# Fitting a two-helix minibinder to GrpE

A helical surface that mixes oily side chains with charged ones poses a double problem: a binder must cover the nonpolar patches without depriving nearby charges of water or a partner. Here that surface belongs to GrpE from Erysipelotrichaceae, and the binder is a 70-residue chain with two helices joined by a loop.

Target sequence: MEDNEKVVQPEEVHEEHLDKHEKKEHKEHKKLKDQIVELEIENAKLKNEYFKAYADAENFKKRNQSDMEVAKKYRIQSFAKEILQVLDNLERTLKNIEDKDSSLTKGIQMTYDQLVAALKNEGVEEILAIDQPLDPNLHHAILTEQKEGVEPGIIIEVLQKGYVLKDRLLRASLVKISE

Starting binder: MRERDADRRELRELARILKRVLKRFRRLLREIERDGGDGGDVDPRFRRILRKLYELFAALLRLFEDAIDR

Here is the predicted structure of the unmutated complex.
Amino acid sequence: MEDNEKVVQPEEVHEEHLDKHEKKEHKEHKKLKDQIVELEIENAKLKNEYFKAYADAENFKKRNQSDMEVAKKYRIQSFAKEILQVLDNLERTLKNIEDKDSSLTKGIQMTYDQLVAALKNEGVEEILAIDQPLDPNLHHAILTEQKEGVEPGIIIEVLQKGYVLKDRLLRASLVKISE
Amino acid sequence: MRERDADRRELRELARILKRVLKRFRRLLREIERDGGDGGDVDPRFRRILRKLYELFAALLRLFEDAIDR
């Protein structure tokens, strides 16, 4: 009959004390585990935001480099209208000048030839037009004339020279075609 | 003589056009010098052809001005 008092009191006190201590540690351990999980989620989120920002910066850098390369490639194109206008006026002057053997005329001719060569070295070339069939992608027919022995639609005169820059049309040739 | 006067008028018109183009070339060359001095952003081939074109246009202008003054 004495088993209940001894067993209950000592075991009850020790078990109750250990149970409280173990419960407190378990609660603190769970709280720390929850904090670790929350920090891991936040770390993953920040890491993803970092990689997204890095990728966005790299894409912006690549786009700017591409835009700059395009601008460098075509800077001479921005002068094309005035350069071609100078060529047109030089050709007219050389055609119309009366003293074709003067040192002035020869100097103009030589400078014109050097200008055409320099433009050709950069990919600016005259469009082949004379004696060719009309190509609407390269030529504009603004006059027609009946010419004996020539098929209809053949370019018989170039009124204004056209030019291309590598793979791009700068200006179509203005031409007269046979009818 | 009337034909010499017509040639002189033609040369004056060309000289006006050429002066306008040279002004634009000088502005572009100054922009390229700033970029080329620091970053090498300008393709060296483009800079060479632009300088060559400038020299040719300047030579033409000198020829026209000499002929106009004669």

All structures and outcomes here are computed, not measured, so any effect on binding is a prediction that may not hold. Each step makes several substitutions in the parent, the best design so far, and is compared with it.

## Helix 2 and the target's nonpolar residues

Step 1 combines E10R, F46W and L53K, and scores below the parent. In the parent, binder Glu10 forms a salt bridge with target Arg92, Phe46 rests on target Arg75 and Ile76, and Leu53 meets target Leu119. The variant cannot be placed reliably, perhaps because it sets arginine against arginine and a charge against leucine.

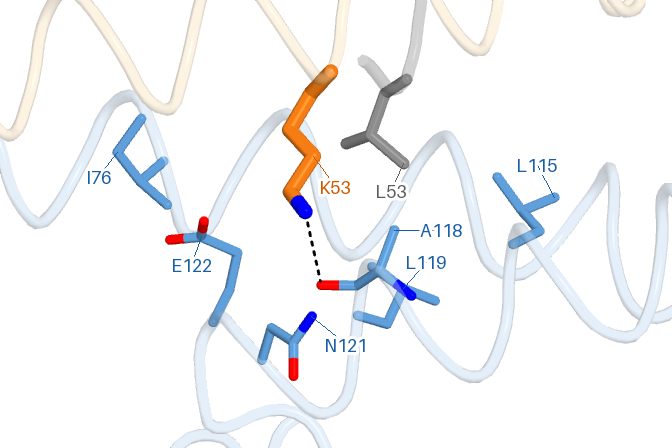
L53K near target Leu115, Ala118 and Leu119, with the old side chain gray, the new one orange and target residues blue. In every panel, a dashed line is a polar contact in that particular model; some don't hold up in repeat predictions, and the text doesn't count them.

With E3D, I17S and L53E, step 2 also scores below the parent. Its binding geometry is uncertain. Binder Asp3 retains the negative charge that lay near target Glu98, and Ser17 replaces a marginal contact. Position 53 again receives a charge, and either sign is probably costly beside target Leu119.

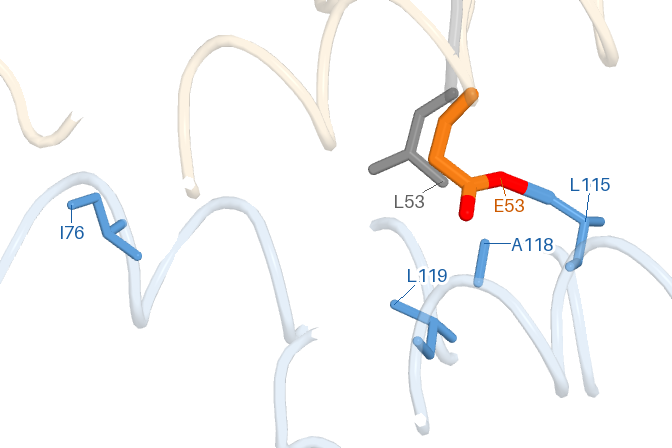
L53E near target Ile76, Leu115 and Leu119.

Step 3 makes E10G, L60R and L63M, and the design scores below its parent. No dependable complex emerges. Binder Leu60 normally lies against target Leu90 and Thr111, where arginine would be hard to hydrate, and Leu63 covers target Gly107. Glycine also removes the salt bridge at position 10 and tends to weaken helices.

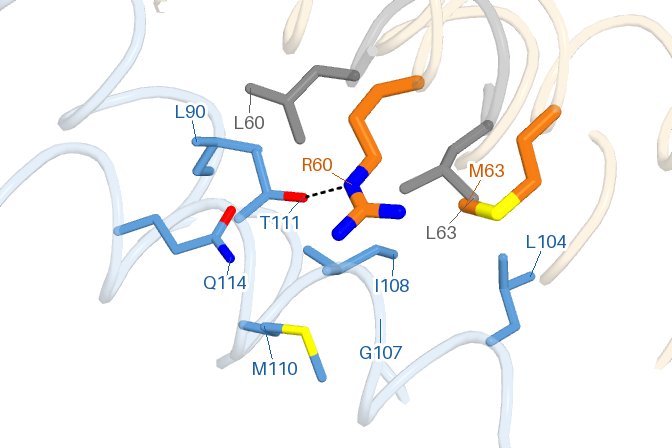
L60R and L63M near target Leu90, Gly107 and Thr111.

F46I, F57W and L63I leave step 4 below the parent. All three remain nonpolar, yet the model settles on no clear arrangement. Binder Phe57 fits against target Ile83 and Leu115, so the larger tryptophan may crowd them, though either isoleucine could also be responsible.

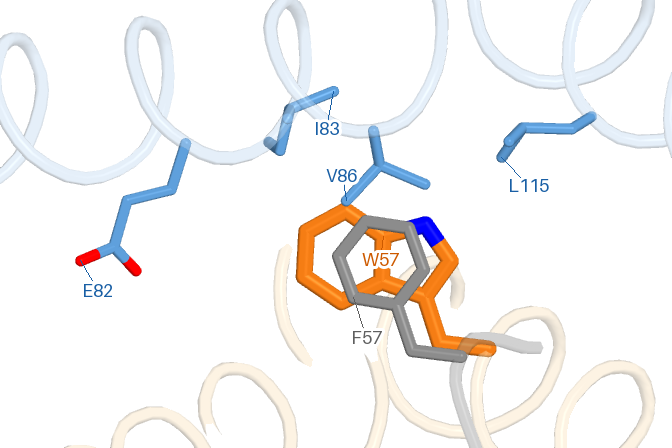
F57W near target Ile83, Val86 and Leu115.

Step 5, D41S with L60Q, scores below the parent too. The complex is again poorly defined. Binder Asp41 hydrogen-bonds to target Lys72 through its backbone, which serine retains, so suspicion falls more on the polar glutamine facing target Leu90.

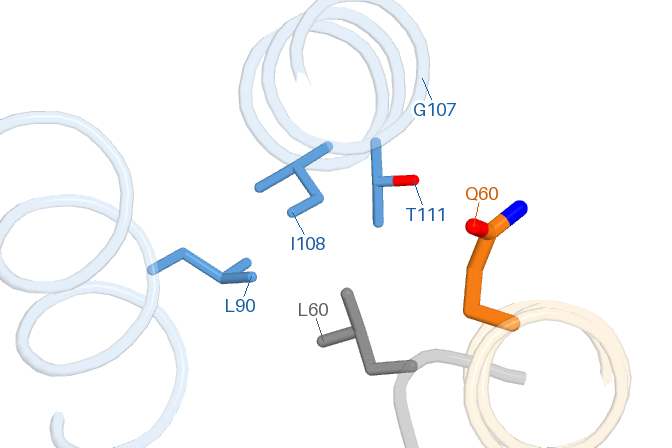
L60Q near target Leu90, Ile108 and Thr111.

## The polar rim and the helix 2 face

In step 6, E3K, D7I and R24Y score about level with the parent, which is retained. Binder Tyr24 keeps arginine's contact with target Phe79 but loses the hydrogen bond to Ser78 and the salt bridge to Glu82. Lys3 removes a like-charge pairing with target Glu98, while Ile7 only grazes the surface. Gains and losses may cancel.

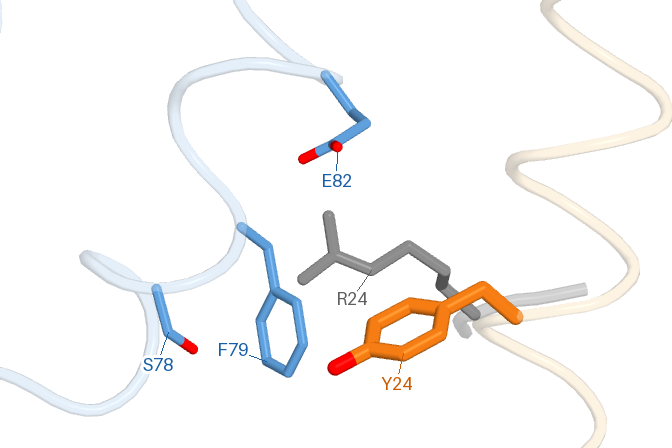
R24Y near target Ser78, Phe79 and Glu82.

Step 7 introduces I17V, R45K and L60I, and scores below the parent. Even these conservative changes leave the binder's placement unresolved. Binder Ile17 and Arg45 hardly reach the target in the parent, which suggests that isoleucine's branching near the backbone fits poorly at position 60.

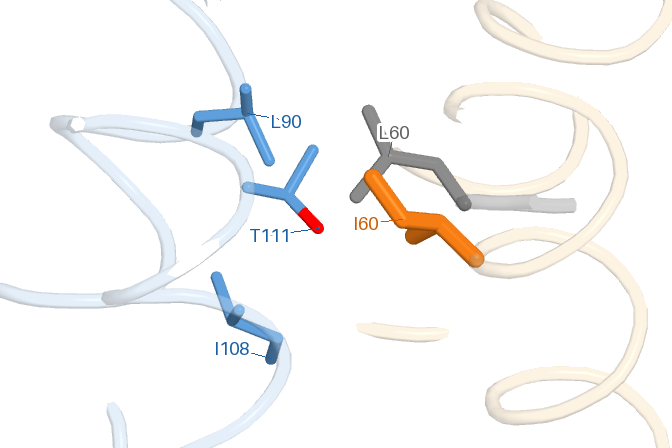
L60I near target Leu90, Ile108 and Thr111.

D7N, F46Y and L63Q put step 8 below the parent. Asn7 alters a marginal contact, but the other two add polar groups where binder Phe46 meets target Ile76 and Leu63 meets target Gly107. Burying those groups may be costly, although no trustworthy structure is available to show it.

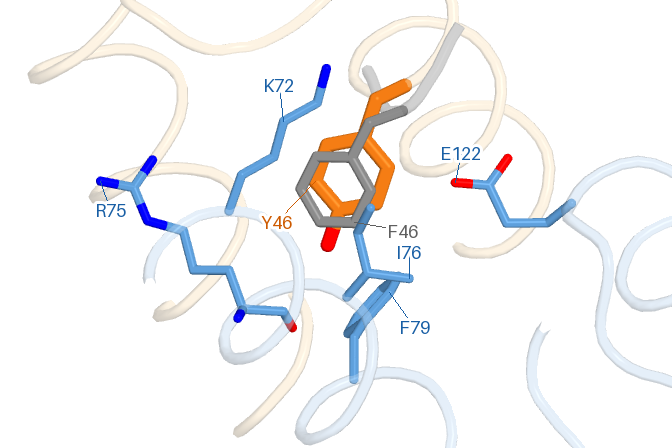
F46Y near target Arg75, Ile76 and Phe79.

Step 9 tries E10T, L60K and F64Y, again scoring below the parent. The docking is uncertain. Binder Thr10 cannot form the salt bridge to target Arg92, Lys60 brings charge toward target Leu90, and Tyr64 adds a hydroxyl where phenylalanine meets target Ile108. Any of these could contribute.

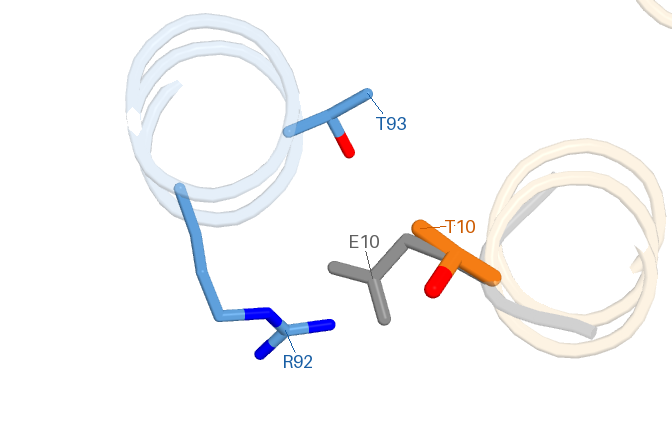
E10T near target Arg92 and Thr93, with the variant laid onto the parent's pose.

## The flanks of both helices

E10M and F25L, in step 10, score above the parent and are carried forward. Binder Met10 gives up the salt bridge to target Arg92 and the hydrogen bond to Thr93, lying instead along Thr93 and Asn96. Leu25 keeps target Phe79 but no longer reaches Ile83. The salt bridge is thus dispensable in this combination, possibly because flexible methionine covers the nonpolar parts of polar residues.

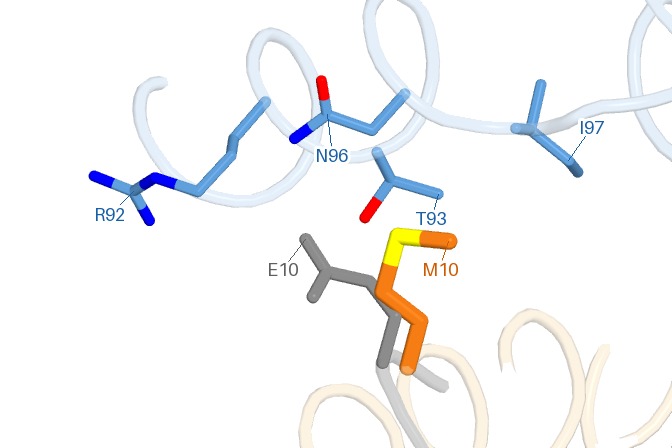
E10M near target Arg92, Thr93 and Asn96.

Step 11 applies E3Y, M10N and L60Q, and falls far below the new parent. No convincing complex is predicted. Tyr3 adds bulk near target Glu98, while polar amides replace both binder Met10 and Leu60, which in this parent touches target Leu90, Ile108 and Thr111. Lost nonpolar packing is a plausible cause.

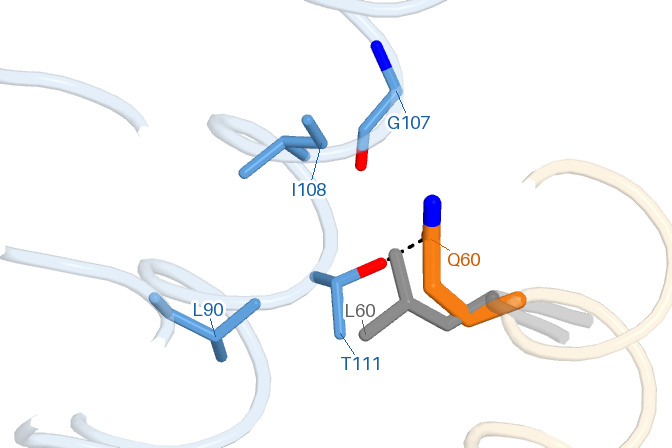
L60Q near target Leu90, Gly107, Ile108 and Thr111.

In step 12, E3N, L28A and L56I score above the parent, and all are kept. Binder Asn3 removes the negative charge beside target Glu98, and the smaller Ala28 still touches target Phe79. Ile56 holds target Gln114 and Leu115 while releasing Thr111. Elsewhere, binder Phe46 gains target Phe79, Ile49 gains target Ile76, and the backbone bond from Asp41 disappears. The binder may be settling differently, but no single substitution can take the credit.

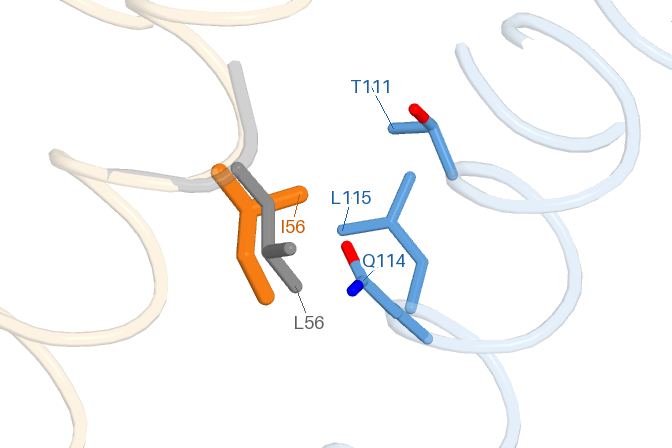
L56I near target Thr111, Gln114 and Leu115.

R45F, I56V and A67I send step 13 far below the parent. Binder Arg45 now has a salt bridge to target Glu122 and a hydrogen bond to the backbone of Asn121, and phenylalanine can make neither. The shorter Val56 loses target Leu115, while Ile67 stays on target Leu104. Contacts also lapse at binder Leu14, Arg24 and Phe46, suggesting a wider disturbance.

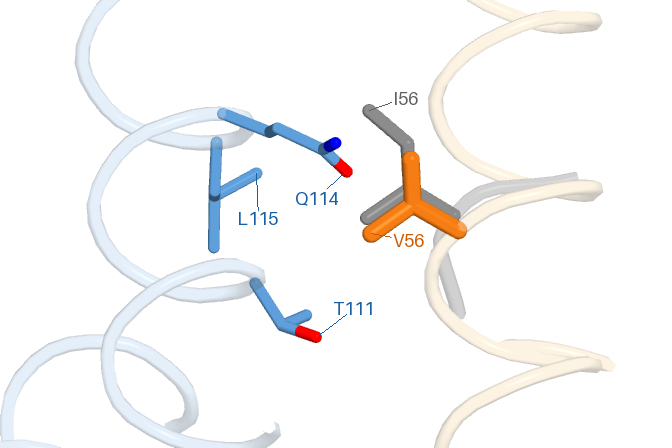
I56V near target Thr111, Gln114 and Leu115.

Step 14 brings L14I, I17M and I49V, scores above the parent and replaces it. Binder Met17 lies against target Gln85 and Val86, where isoleucine only brushed the surface. Ile14 keeps target Asn89 but loses Thr93, Val49 keeps target Glu122 but loses Ile76, and Leu63 slips off target Leu104. Methionine's longer reach is a likely benefit, though it is not tested alone.

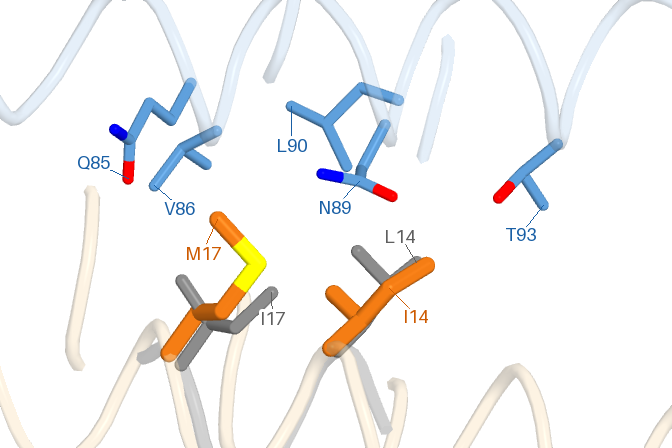
L14I and I17M near target Gln85, Val86 and Asn89.

## The helix faces and the connecting loop

With D7V, F46H and A59V, step 15 scores much the same as the parent and is not adopted. Binder His46 preserves contact with target Arg75 and Ile76 but loses Phe79. Val59 newly reaches target Thr111, and Val7 skims target Asn96. The added packing may offset the smaller, more polar ring.

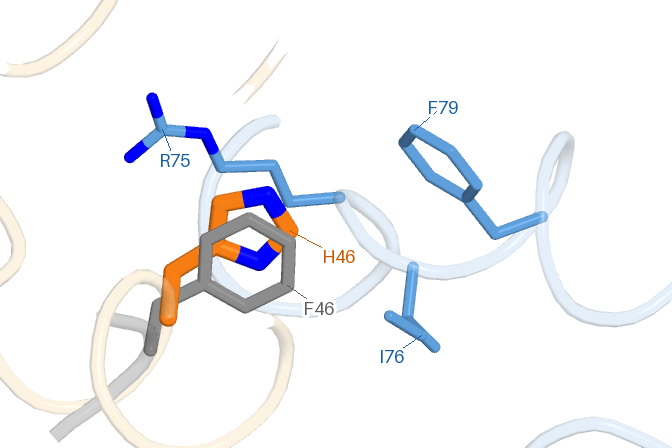
F46H near target Arg75, Ile76 and Phe79.

Step 16, comprising M10L, R24Q and I56V, scores far below the parent. Binder Leu10 scarcely reaches target Thr93, Gln24 loses the bonds to target Ser78 and Glu82, and Val56 retains target Leu115 but not Gln114. Binder Val21 also leaves Glu82. Each new side chain is shorter, so the combined loss of reach may explain the drop.

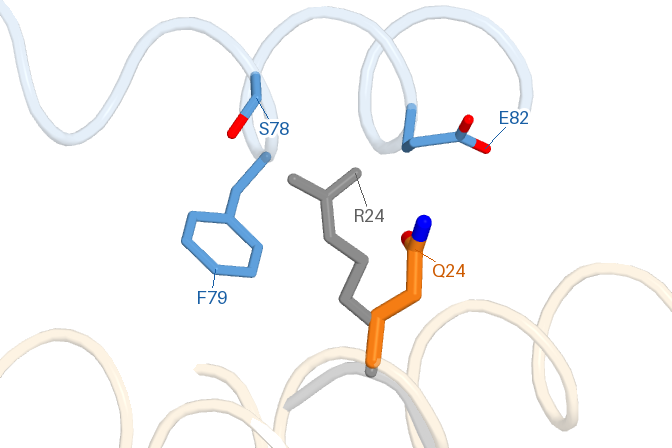
R24Q near target Ser78, Phe79 and Glu82.

D7V, V21I and V42S lift step 17 above the parent, and this design takes its place. Binder Val7 now rests on target Asn96 and Ile97, where aspartate had no stable contact. Nearby, Asn3 hydrogen-bonds to the backbone of target Asn96 and touches Glu98, and Met10 gains target Arg92. Ile21 still meets target Glu82, and Ser42 stays clear of the target. Helix 1 appears better seated, but D7V brought no net gain in step 15, so its companions may matter.

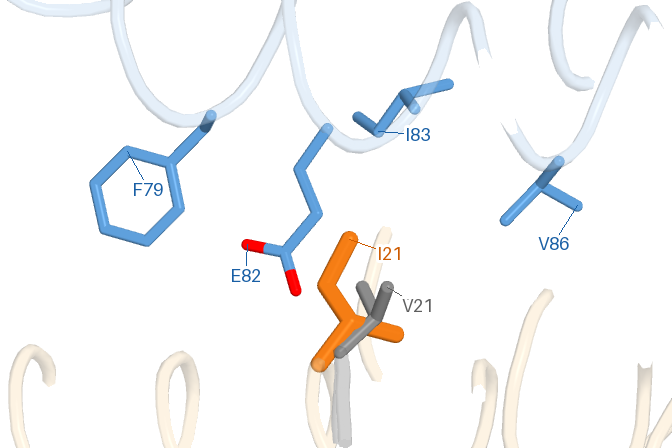
V21I near target Glu82, Ile83 and Val86.

Step 18 makes R24F, D43Q and L53Y, scoring far below the parent. Binder Tyr53 extends beyond target Ile83 to Phe79, Leu115 and Ala118, and hydrogen-bonds to the target backbone. However, Phe24 forfeits the bonds to target Ser78 and Glu82, and Gln43 loses a salt bridge to target Arg75. Arg45 and Phe46 also lose contacts. The bulky tyrosine may gain its contacts by displacing its neighbors.

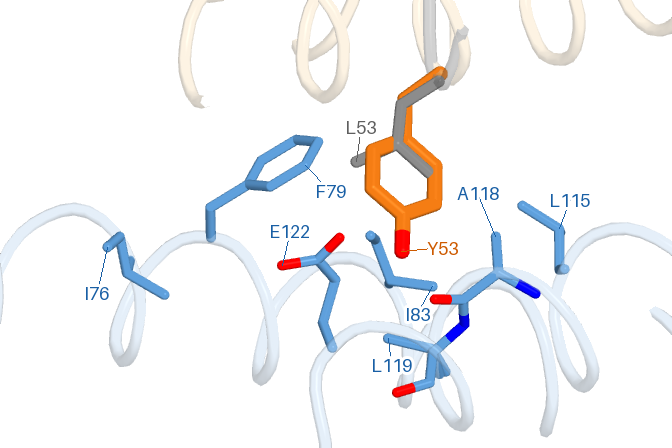
L53Y near target Phe79, Ile83, Leu115 and Ala118.

## The whole interface

The best design comes from step 17 and carries the substitutions of steps 10, 12, 14 and 17. It scores far above the starting binder, with a confidently predicted interface.

Final binder: MRNRDAVRRMLREIARMLKRILKRLRRALREIERDGGDGGDSDPRFRRVLRKLYEIFAALLRLFEDAIDR

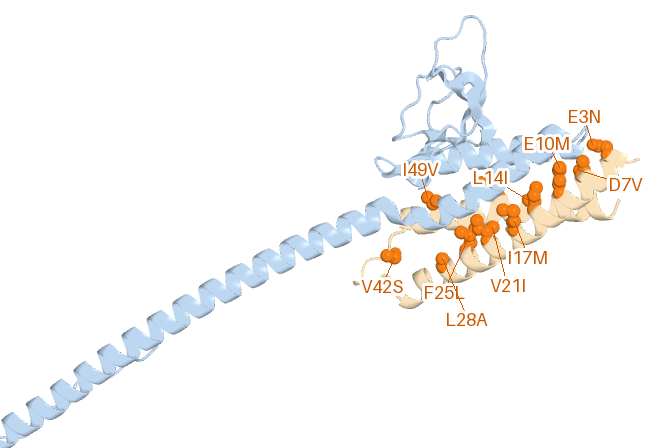
The final complex, with the target pale blue, the binder pale orange and side chains that differ from the start as orange spheres.

The predictions favor a nonpolar helix 2 face: binder Leu53 and Phe57 on target Ile83, Ile56 on Leu115, and Leu60, Leu63 and Phe64 across the patch formed by target Leu90, Leu104, Gly107 and Ile108. Every variant replacing Leu53 or Leu60, or placing valine at 56, scores below its parent, although always alongside other substitutions. Charge, polar groups and altered shapes are best avoided at these positions.

Along helix 1, the predictions favor neutral Asn3 near target Glu98, nonpolar residues at 7, 14, 18 and 21, and flexible methionines at 10 and 17. Binder Leu25 and Phe46 cover target Phe79. At the rim, the favored design pairs binder Arg24 with target Glu82, Asp43 with target Arg75, and Arg45 with target Glu122. These charges are worth preserving, though the level result with Tyr24 shows that not every pair is indispensable.